Side-chain substitutions in a nanobody against a Prevotella DUF4174 protein

The site on this Prevotella DUF4174 domain-containing protein mixes acidic, basic and nonpolar side chains across helices, strands and loops. A binder must cover the nonpolar surface while compensating the charges that it shields from water. All structures and binding changes described here come from computation, not experiment.

Target sequence: MKYCKFVFITLMLFSFTTTITAKEDYKAAKVYMFGLSESFNDSTVNFTDIQAVDAFVENNHTHFLINRDEYSYQLRYYIESRQLNSNPTCIVIYAFTEKEAMKKYIKLQERYTKKAKQKYIVNAIPSSQFKFKTVLPDELRKELIQRQDETEEKVEKP

Starting nanobody (VHH) sequence: QVQLVESGGGLVQPGGSLRLSCAASGFNISKYLMTWVRQAPGKGPEWIATISRSGKLVYADSTKGRFTISRDNAKNTLYLQMTSLKPEDTALYYCARVEYDIHELGLDLYRGPGTQVTVSS

The two are predicted to dock like this:
Amino acid sequence: MKYCKFVFITLMLFSFTTTITAKEDYKAAKVYMFGLSESFNDSTVNFTDIQAVDAFVENNHTHFLINRDEYSYQLRYYIESRQLNSNPTCIVIYAFTEKEAMKKYIKLQERYTKKAKQKYIVNAIPSSQFKFKTVLPDELRKELIQRQDETEEKVEKP
Amino acid sequence: QVQLVESGGGLVQPGGSLRLSCAASGFNISKYLMTWVRQAPGKGPEWIATISRSGKLVYADSTKGRFTISRDNAKNTLYLQMTSLKPEDTALYYCARVEYDIHELGLDLYRGPGTQVTVSS
Repeated sequence: MKYCKFVFITLMLFSFTTTITAKEDYKAAKVYMFGLSESFNDSTVNFTDIQAVDAFVENNHTHFLINRDEYSYQLRYYIESRQLNSNPTCIVIYAFTEKEAMKKYIKLQERYTKKAKQKYIVNAIPSSQFKFKTVLPDELRKELIQRQDETEEKVEKP
Repeated sequence: QVQLVESGGGLVQPGGSLRLSCAASGFNISKYLMTWVRQAPGKGPEWIATISRSGKLVYADSTKGRFTISRDNAKNTLYLQMTSLKPEDTALYYCARVEYDIHELGLDLYRGPGTQVTVSS
């Protein structure tokens, strides 16, 4: 195999570092978000206020909110810790303008008031008591967790 | 002591360019997710450009193609290169260190005092 090493070196000389700028998988976006908590055996429905949240969305034509379910978990944790519903189902709704979020908010509240077949108690959770916190894409979150572990290594206990 | 100090703001005409700097002390910016945030009068804050620890860049649509985030790890300094500036870019610009508390399930920002950018004729 007298030429395999030479051929390999020739291919390496034709190898060039082409810098390919990968398109971002996600982008920063302001969203207008609210949440709803309900339970099948509970006539109380809890709505948050509409909140402006700095978030991350998919960098494509749909712009879906990244980790939307983690925002729902934030609300669920709050509802359970304050016992506002038993076995709650939590939903997060969002839009890219305050106007569109308000339209969705009103329409959803009408489901539990004007259009409900049974009576609901609609309760408001003010933003002074519950705020959605920004959720990172998983890649960025992993980097933050690793960094915090490294930083804690320099804190020595005597 | 952790400190972020922004500079490079000022008055510029539409179509102009500015380069903002954020000097960090008390921590190493290469170990953190860093972001530029702006706040126009009467508006809420807007995340506009983010650089991850590994160097991944994330932009908002409002500034994509016109603004570039970068960092110089040796100088412990974050940059925002702004071009094709518009009147709607008028705002107070902050750099921020992003912190995540896994027990609090959310983000906190440690921000500097900011630098004013005014785009006007």

Numbering is sequential along each chain and follows no antibody scheme. Every substitution is in the binder, and each step is built on and compared with the current lead, the best design up to that point.

Step 1, p.Leu105Arg, replaces a CDR3 leucine that makes a backbone hydrogen bond with target Gln74. It is expected to enhance affinity greatly and is carried forward. Arginine keeps that bond, lies against target Tyr73 and forms a salt bridge with target Glu70. Giving this carboxylate a polar partner probably explains much of the gain.

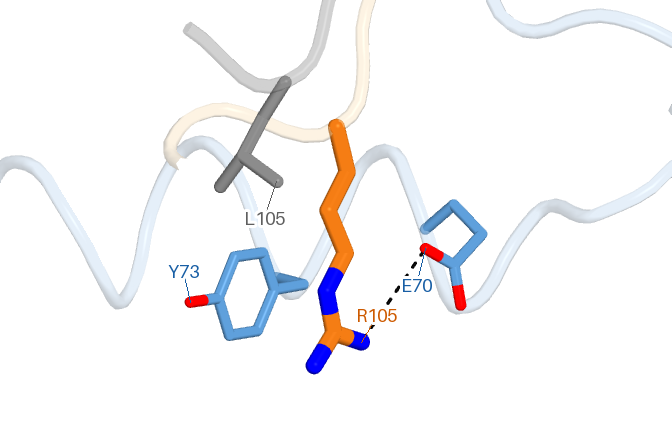
The p.Leu105Arg site, with the old side chain gray, the new one orange, and target Glu70 and Tyr73 blue. Here and below, any dashes link polar atoms that lie close in one sampled model; a bond that most other predictions lack is treated as absent in the text.

Step 2, p.Tyr32Trp, enlarges a CDR1 ring that rests against target Arg147. The variant scores about level with the current lead and is set aside. Tryptophan meets the same arginine, suggesting that either ring serves.

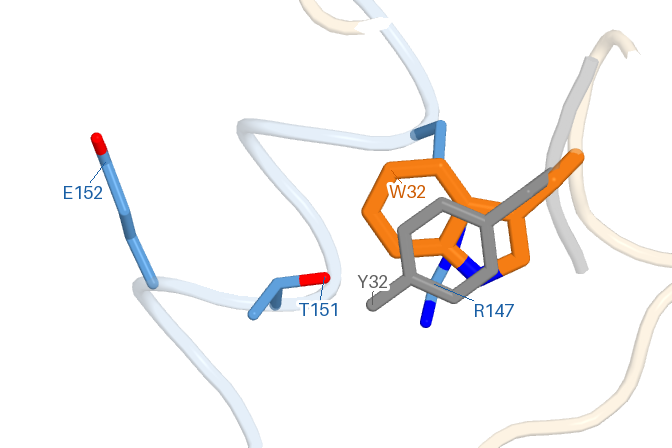
The p.Tyr32Trp site with target Arg147, Thr151 and Glu152.

In step 3, p.Glu104Asp shortens a CDR3 acid that touches target Tyr77 and pairs with target Lys133. The modelled interaction gets stronger, and the substitution is kept. Aspartate gives up the tyrosine but retains the salt bridge and now nestles against the lysine. A snugger charge pair may be responsible, although contacts also shift elsewhere.

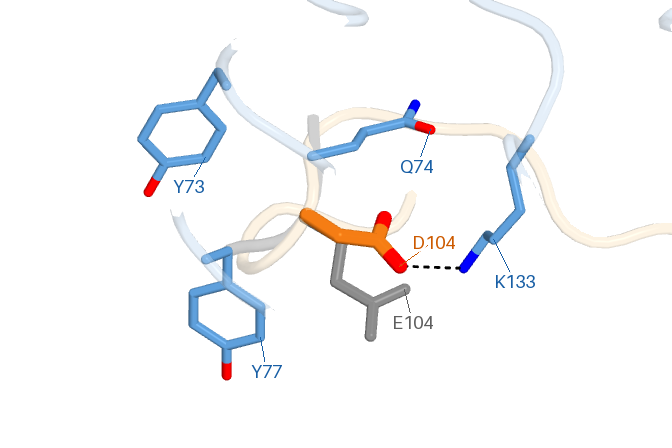
The p.Glu104Asp site with target Tyr73, Gln74, Tyr77 and Lys133.

Step 4, p.Asp101Gly, concerns another CDR3 acid paired with target Lys133. The variant is expected to be a much weaker binder and is dropped. Glycine makes no stable contact, so the lost salt bridge is the likely cause, perhaps compounded by a floppier loop.

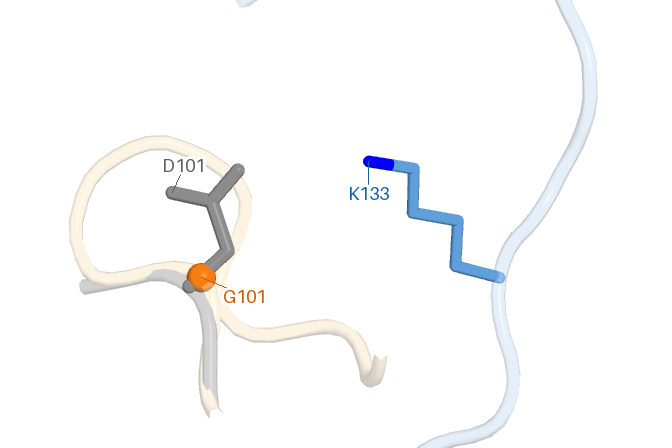
The p.Asp101Gly site with target Lys133.

Step 5, p.Gly106Gln, adds a side chain where CDR3 only grazes target Gln74, Lys133 and Thr134. The predicted effect is strongly negative, so glycine stays. Glutamine contacts the lysine, but binder Lys31 and Trp47 lose interactions, suggesting that the added bulk shifts how the nanobody sits.

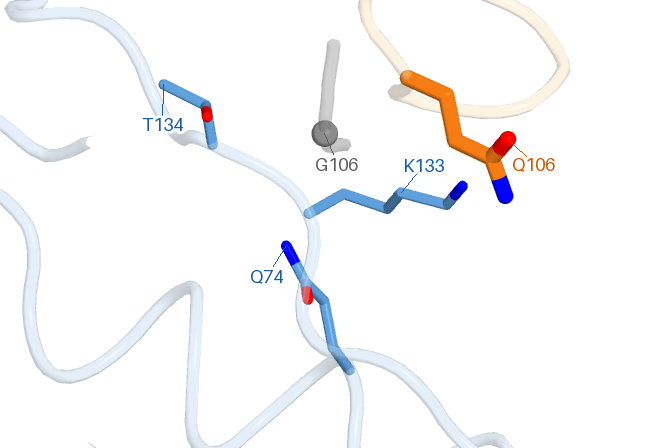
The p.Gly106Gln site with target Gln74, Lys133 and Thr134.

In step 6, p.Glu99Asp shortens the CDR3 salt-bridge partner of target Arg147. Predicted affinity is essentially unchanged, and the current lead stands. Aspartate forms the same bridge, which apparently tolerates either length.

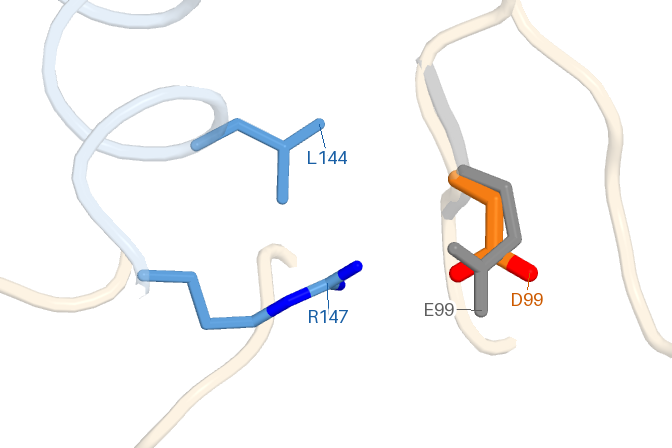
The p.Glu99Asp site with target Leu144 and Arg147.

Step 7, p.Tyr100Ser, replaces a CDR3 ring lying across target Arg141, Leu144 and Ile145. The variant scores far below the current lead and is discarded. Serine only brushes target Leu144 and Gln148, and is presumably too small and polar to cover this partly hydrophobic helix face.

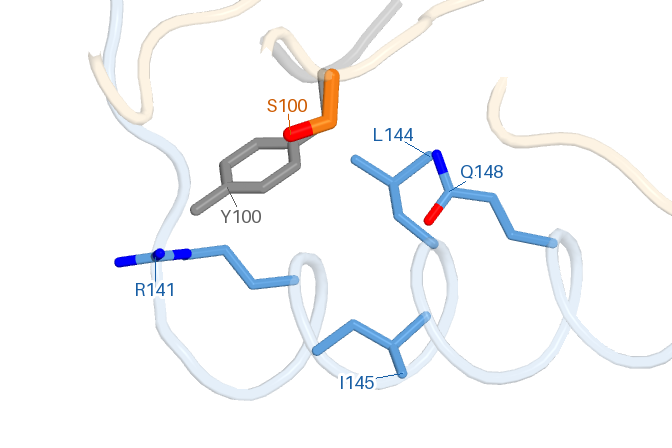
The p.Tyr100Ser site with target Arg141, Leu144, Ile145 and Gln148.

Step 8, p.Leu107Val, alters a CDR3 residue that contacts target Thr134 and Leu136 and shares a main-chain hydrogen bond with the threonine. The predicted effect is positive, and valine joins the current lead. It makes the same contacts, so these do not explain the gain. Its beta-branched shape may favor the extended backbone suited to that hydrogen bond.

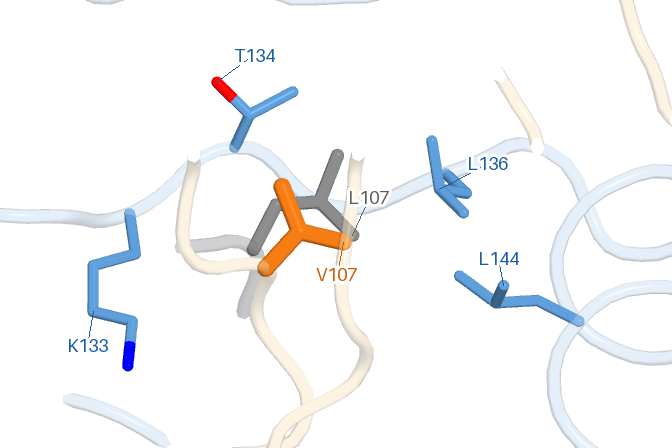
The p.Leu107Val site with target Lys133, Thr134, Leu136 and Leu144.

In step 9, p.Ser54Tyr replaces a CDR2 serine hydrogen-bonded to target Glu143. The predicted effect is neutral, and serine stays. Tyrosine leans on that glutamate and bonds to target Gln146, while binder Arg53 loses packing against the glutamate, possibly an even trade.

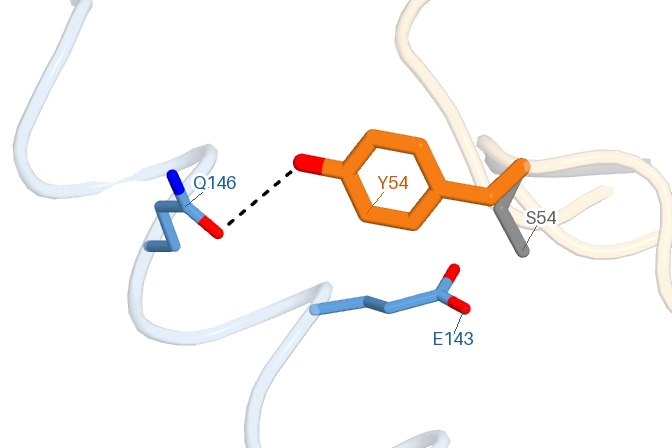
The p.Ser54Tyr site with target Glu143 and Gln146.

Step 10, p.Arg105Trp, exchanges the CDR3 arginine that engages target Glu70 and Tyr73. It is expected to reduce affinity and is not kept. Tryptophan touches both residues and target Gln74 but forms no salt bridge, so packing alone seems a poor substitute for the polar interaction.

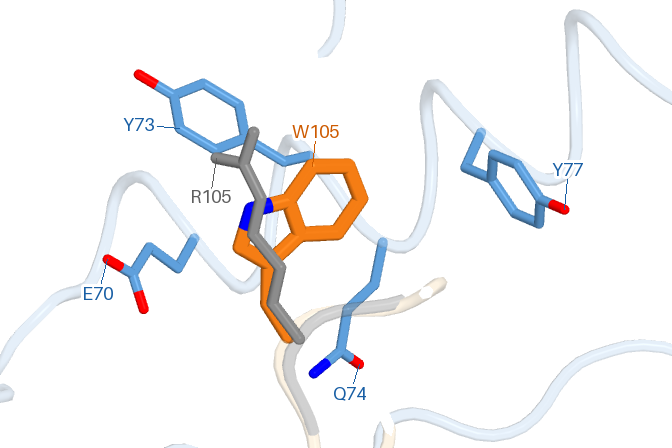
The p.Arg105Trp site with target Glu70, Tyr73, Gln74 and Tyr77.

Step 11, p.Ser54Arg, puts a positive charge in place of the CDR2 serine bonded to target Glu143. The modelled interaction holds steady, leaving the current lead in place. Arginine lies along the glutamate and makes a backbone hydrogen bond with it, but no salt bridge appears, which may be why the charge adds nothing.

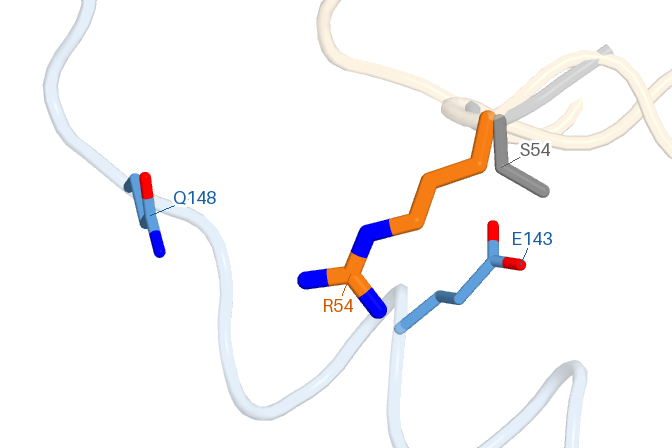
The p.Ser54Arg site with target Glu143 and Gln148.

In step 12, p.Gly106Trp replaces the CDR3 glycine that skims target Gln74, Lys133 and Thr134. The modelled interaction gets much weaker, and glycine is retained. Tryptophan presses against the glutamine and lysine, while binder Asp104 loses its salt bridge to that lysine. As in step 5, a side chain here appears to displace other contacts.

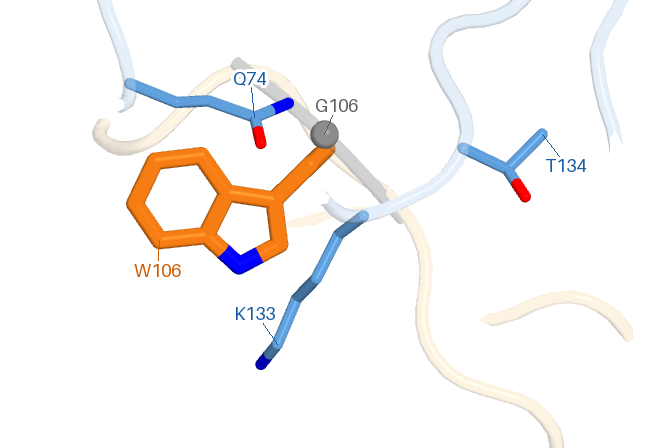
The p.Gly106Trp site with target Gln74, Lys133 and Thr134.

Step 13 applies p.Tyr100Ser to the lead that now carries Val107, where the tyrosine covers target Arg141, Leu144 and Ile145 and makes a backbone hydrogen bond with target Gln148. This variant is expected to be a weaker binder and is dropped. Serine keeps only the leucine contact, again pointing to lost coverage of the helix.

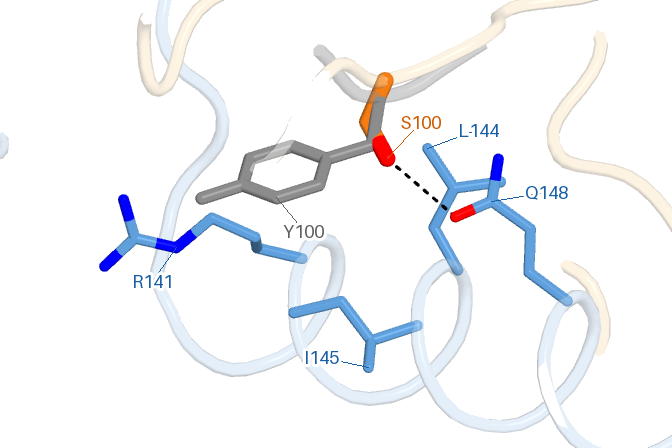
The p.Tyr100Ser substitution beside target Arg141, Leu144, Ile145 and Gln148.

Step 14, p.Val107Glu, places an acid where the CDR3 valine meets target Thr134 and Leu136. It scores below the current lead, so valine remains. Glutamate preserves both contacts and the main-chain bond, and the penalty may come from partly burying a charge beside the target leucine.

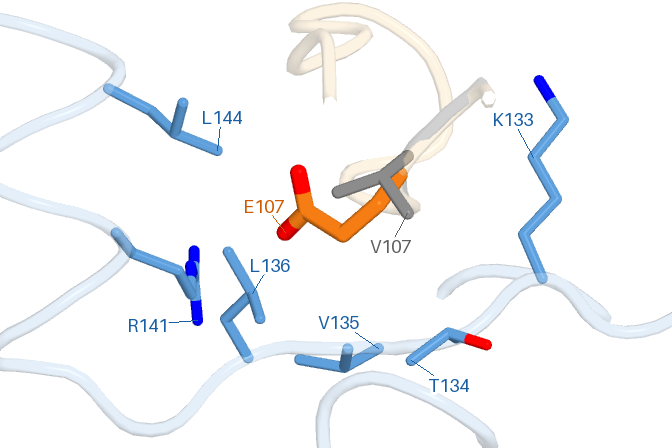
The p.Val107Glu site with target Lys133 to Leu136, Arg141 and Leu144.

In step 15, p.Lys56Val replaces a CDR2 lysine that touches target Tyr26 and pairs with target Glu139. Affinity is expected to stay about the same, and lysine is kept. Valine instead contacts target Lys23 and Leu140, while binder Leu57 gains a main-chain bond with target Lys23, plausibly offsetting the lost salt bridge.

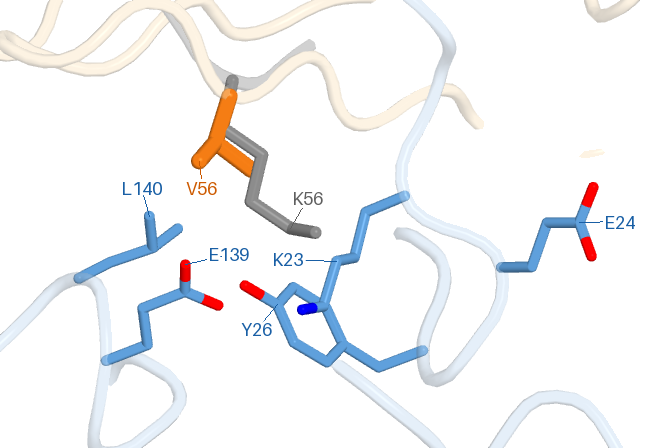
The p.Lys56Val site with target Lys23, Glu24, Tyr26, Glu139 and Leu140.

Step 16, p.Arg105His, changes the CDR3 arginine that pairs with target Glu70 and rests on target Tyr73. The two designs score alike, and arginine stays. Histidine contacts both residues and hydrogen-bonds to the glutamate, suggesting that a polar partner suffices without a full salt bridge.

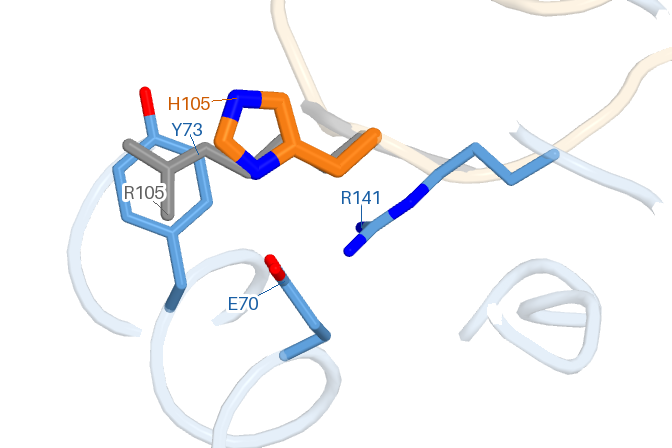
The p.Arg105His site with target Glu70, Tyr73 and Arg141.

Step 17, p.Arg53Gly, replaces a CDR2 arginine that contacts target Glu143 and Arg147 and pairs with target Glu150. Little change in affinity is predicted, and the current lead stands. Glycine makes only glancing contact, and binder Tyr32 loses its hold on target Arg147. The contacts do not explain why these losses are tolerated.

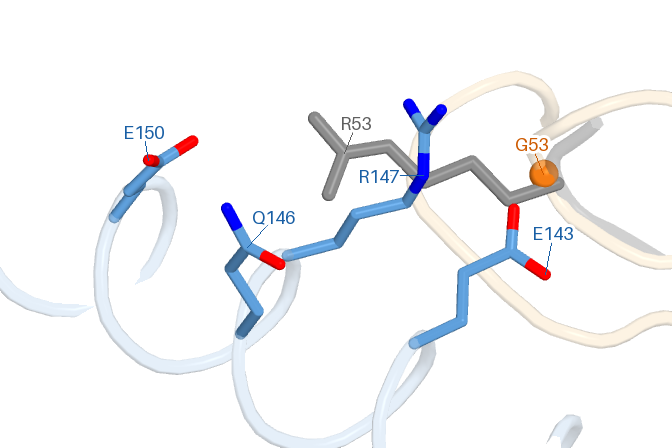
The p.Arg53Gly site with target Glu143, Gln146, Arg147 and Glu150.

In step 18, p.Asp101Leu exchanges the CDR3 acid that pairs with target Lys133 and touches target Lys157. The predicted effect is negative, and aspartate remains. Leucine still reaches target Lys133 but cannot balance its charge, and binder Asp104 loses its bridge too. Together with step 4, this suggests that the carboxylate itself matters.

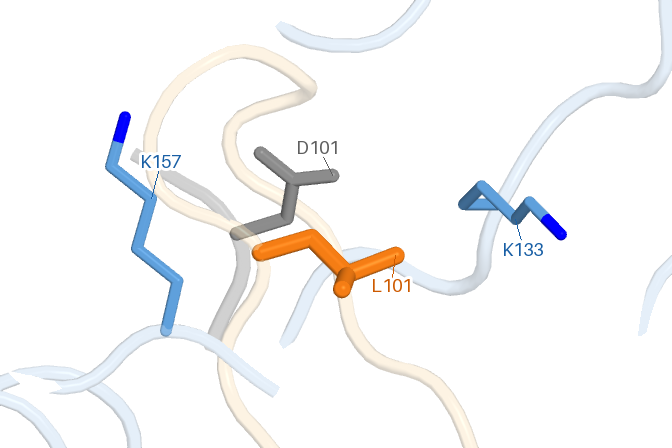
The p.Asp101Leu site with target Lys133 and Lys157.

The best design overall combines p.Glu104Asp, p.Leu105Arg and p.Leu107Val. It is expected to be a much stronger binder than the starting nanobody, and its interface is predicted with confidence.

Final sequence: QVQLVESGGGLVQPGGSLRLSCAASGFNISKYLMTWVRQAPGKGPEWIATISRSGKLVYADSTKGRFTISRDNAKNTLYLQMTSLKPEDTALYYCARVEYDIHDRGVDLYRGPGTQVTVSS

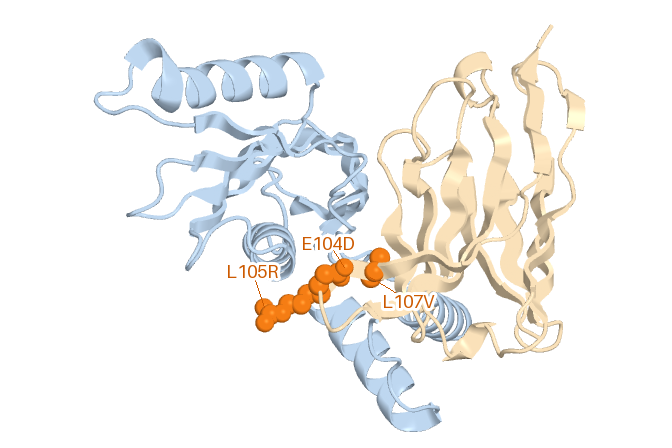
The whole final complex, with the target pale blue, the binder pale orange and the side chains that differ from the start as orange spheres.

For this target, the predictions favor a closely fitted CDR3. They prefer aspartates at binder positions 101 and 104 around target Lys133, and a polar partner for target Glu70, arginine or histidine, at binder position 105. They also favor tyrosine at binder position 100 over the helix bearing target Leu144, and a compact, nonpolar valine at binder position 107 beside target Leu136. Binder positions 32, 53, 54, 56 and 99 tolerate the substitutions tried, while the framework contacts remain untested. The binder changes that the predictions disfavor are a larger residue in place of Gly106, a small one at 100, loss of the acid at 101, an acid at 107, and a side chain at 105 that offers only packing.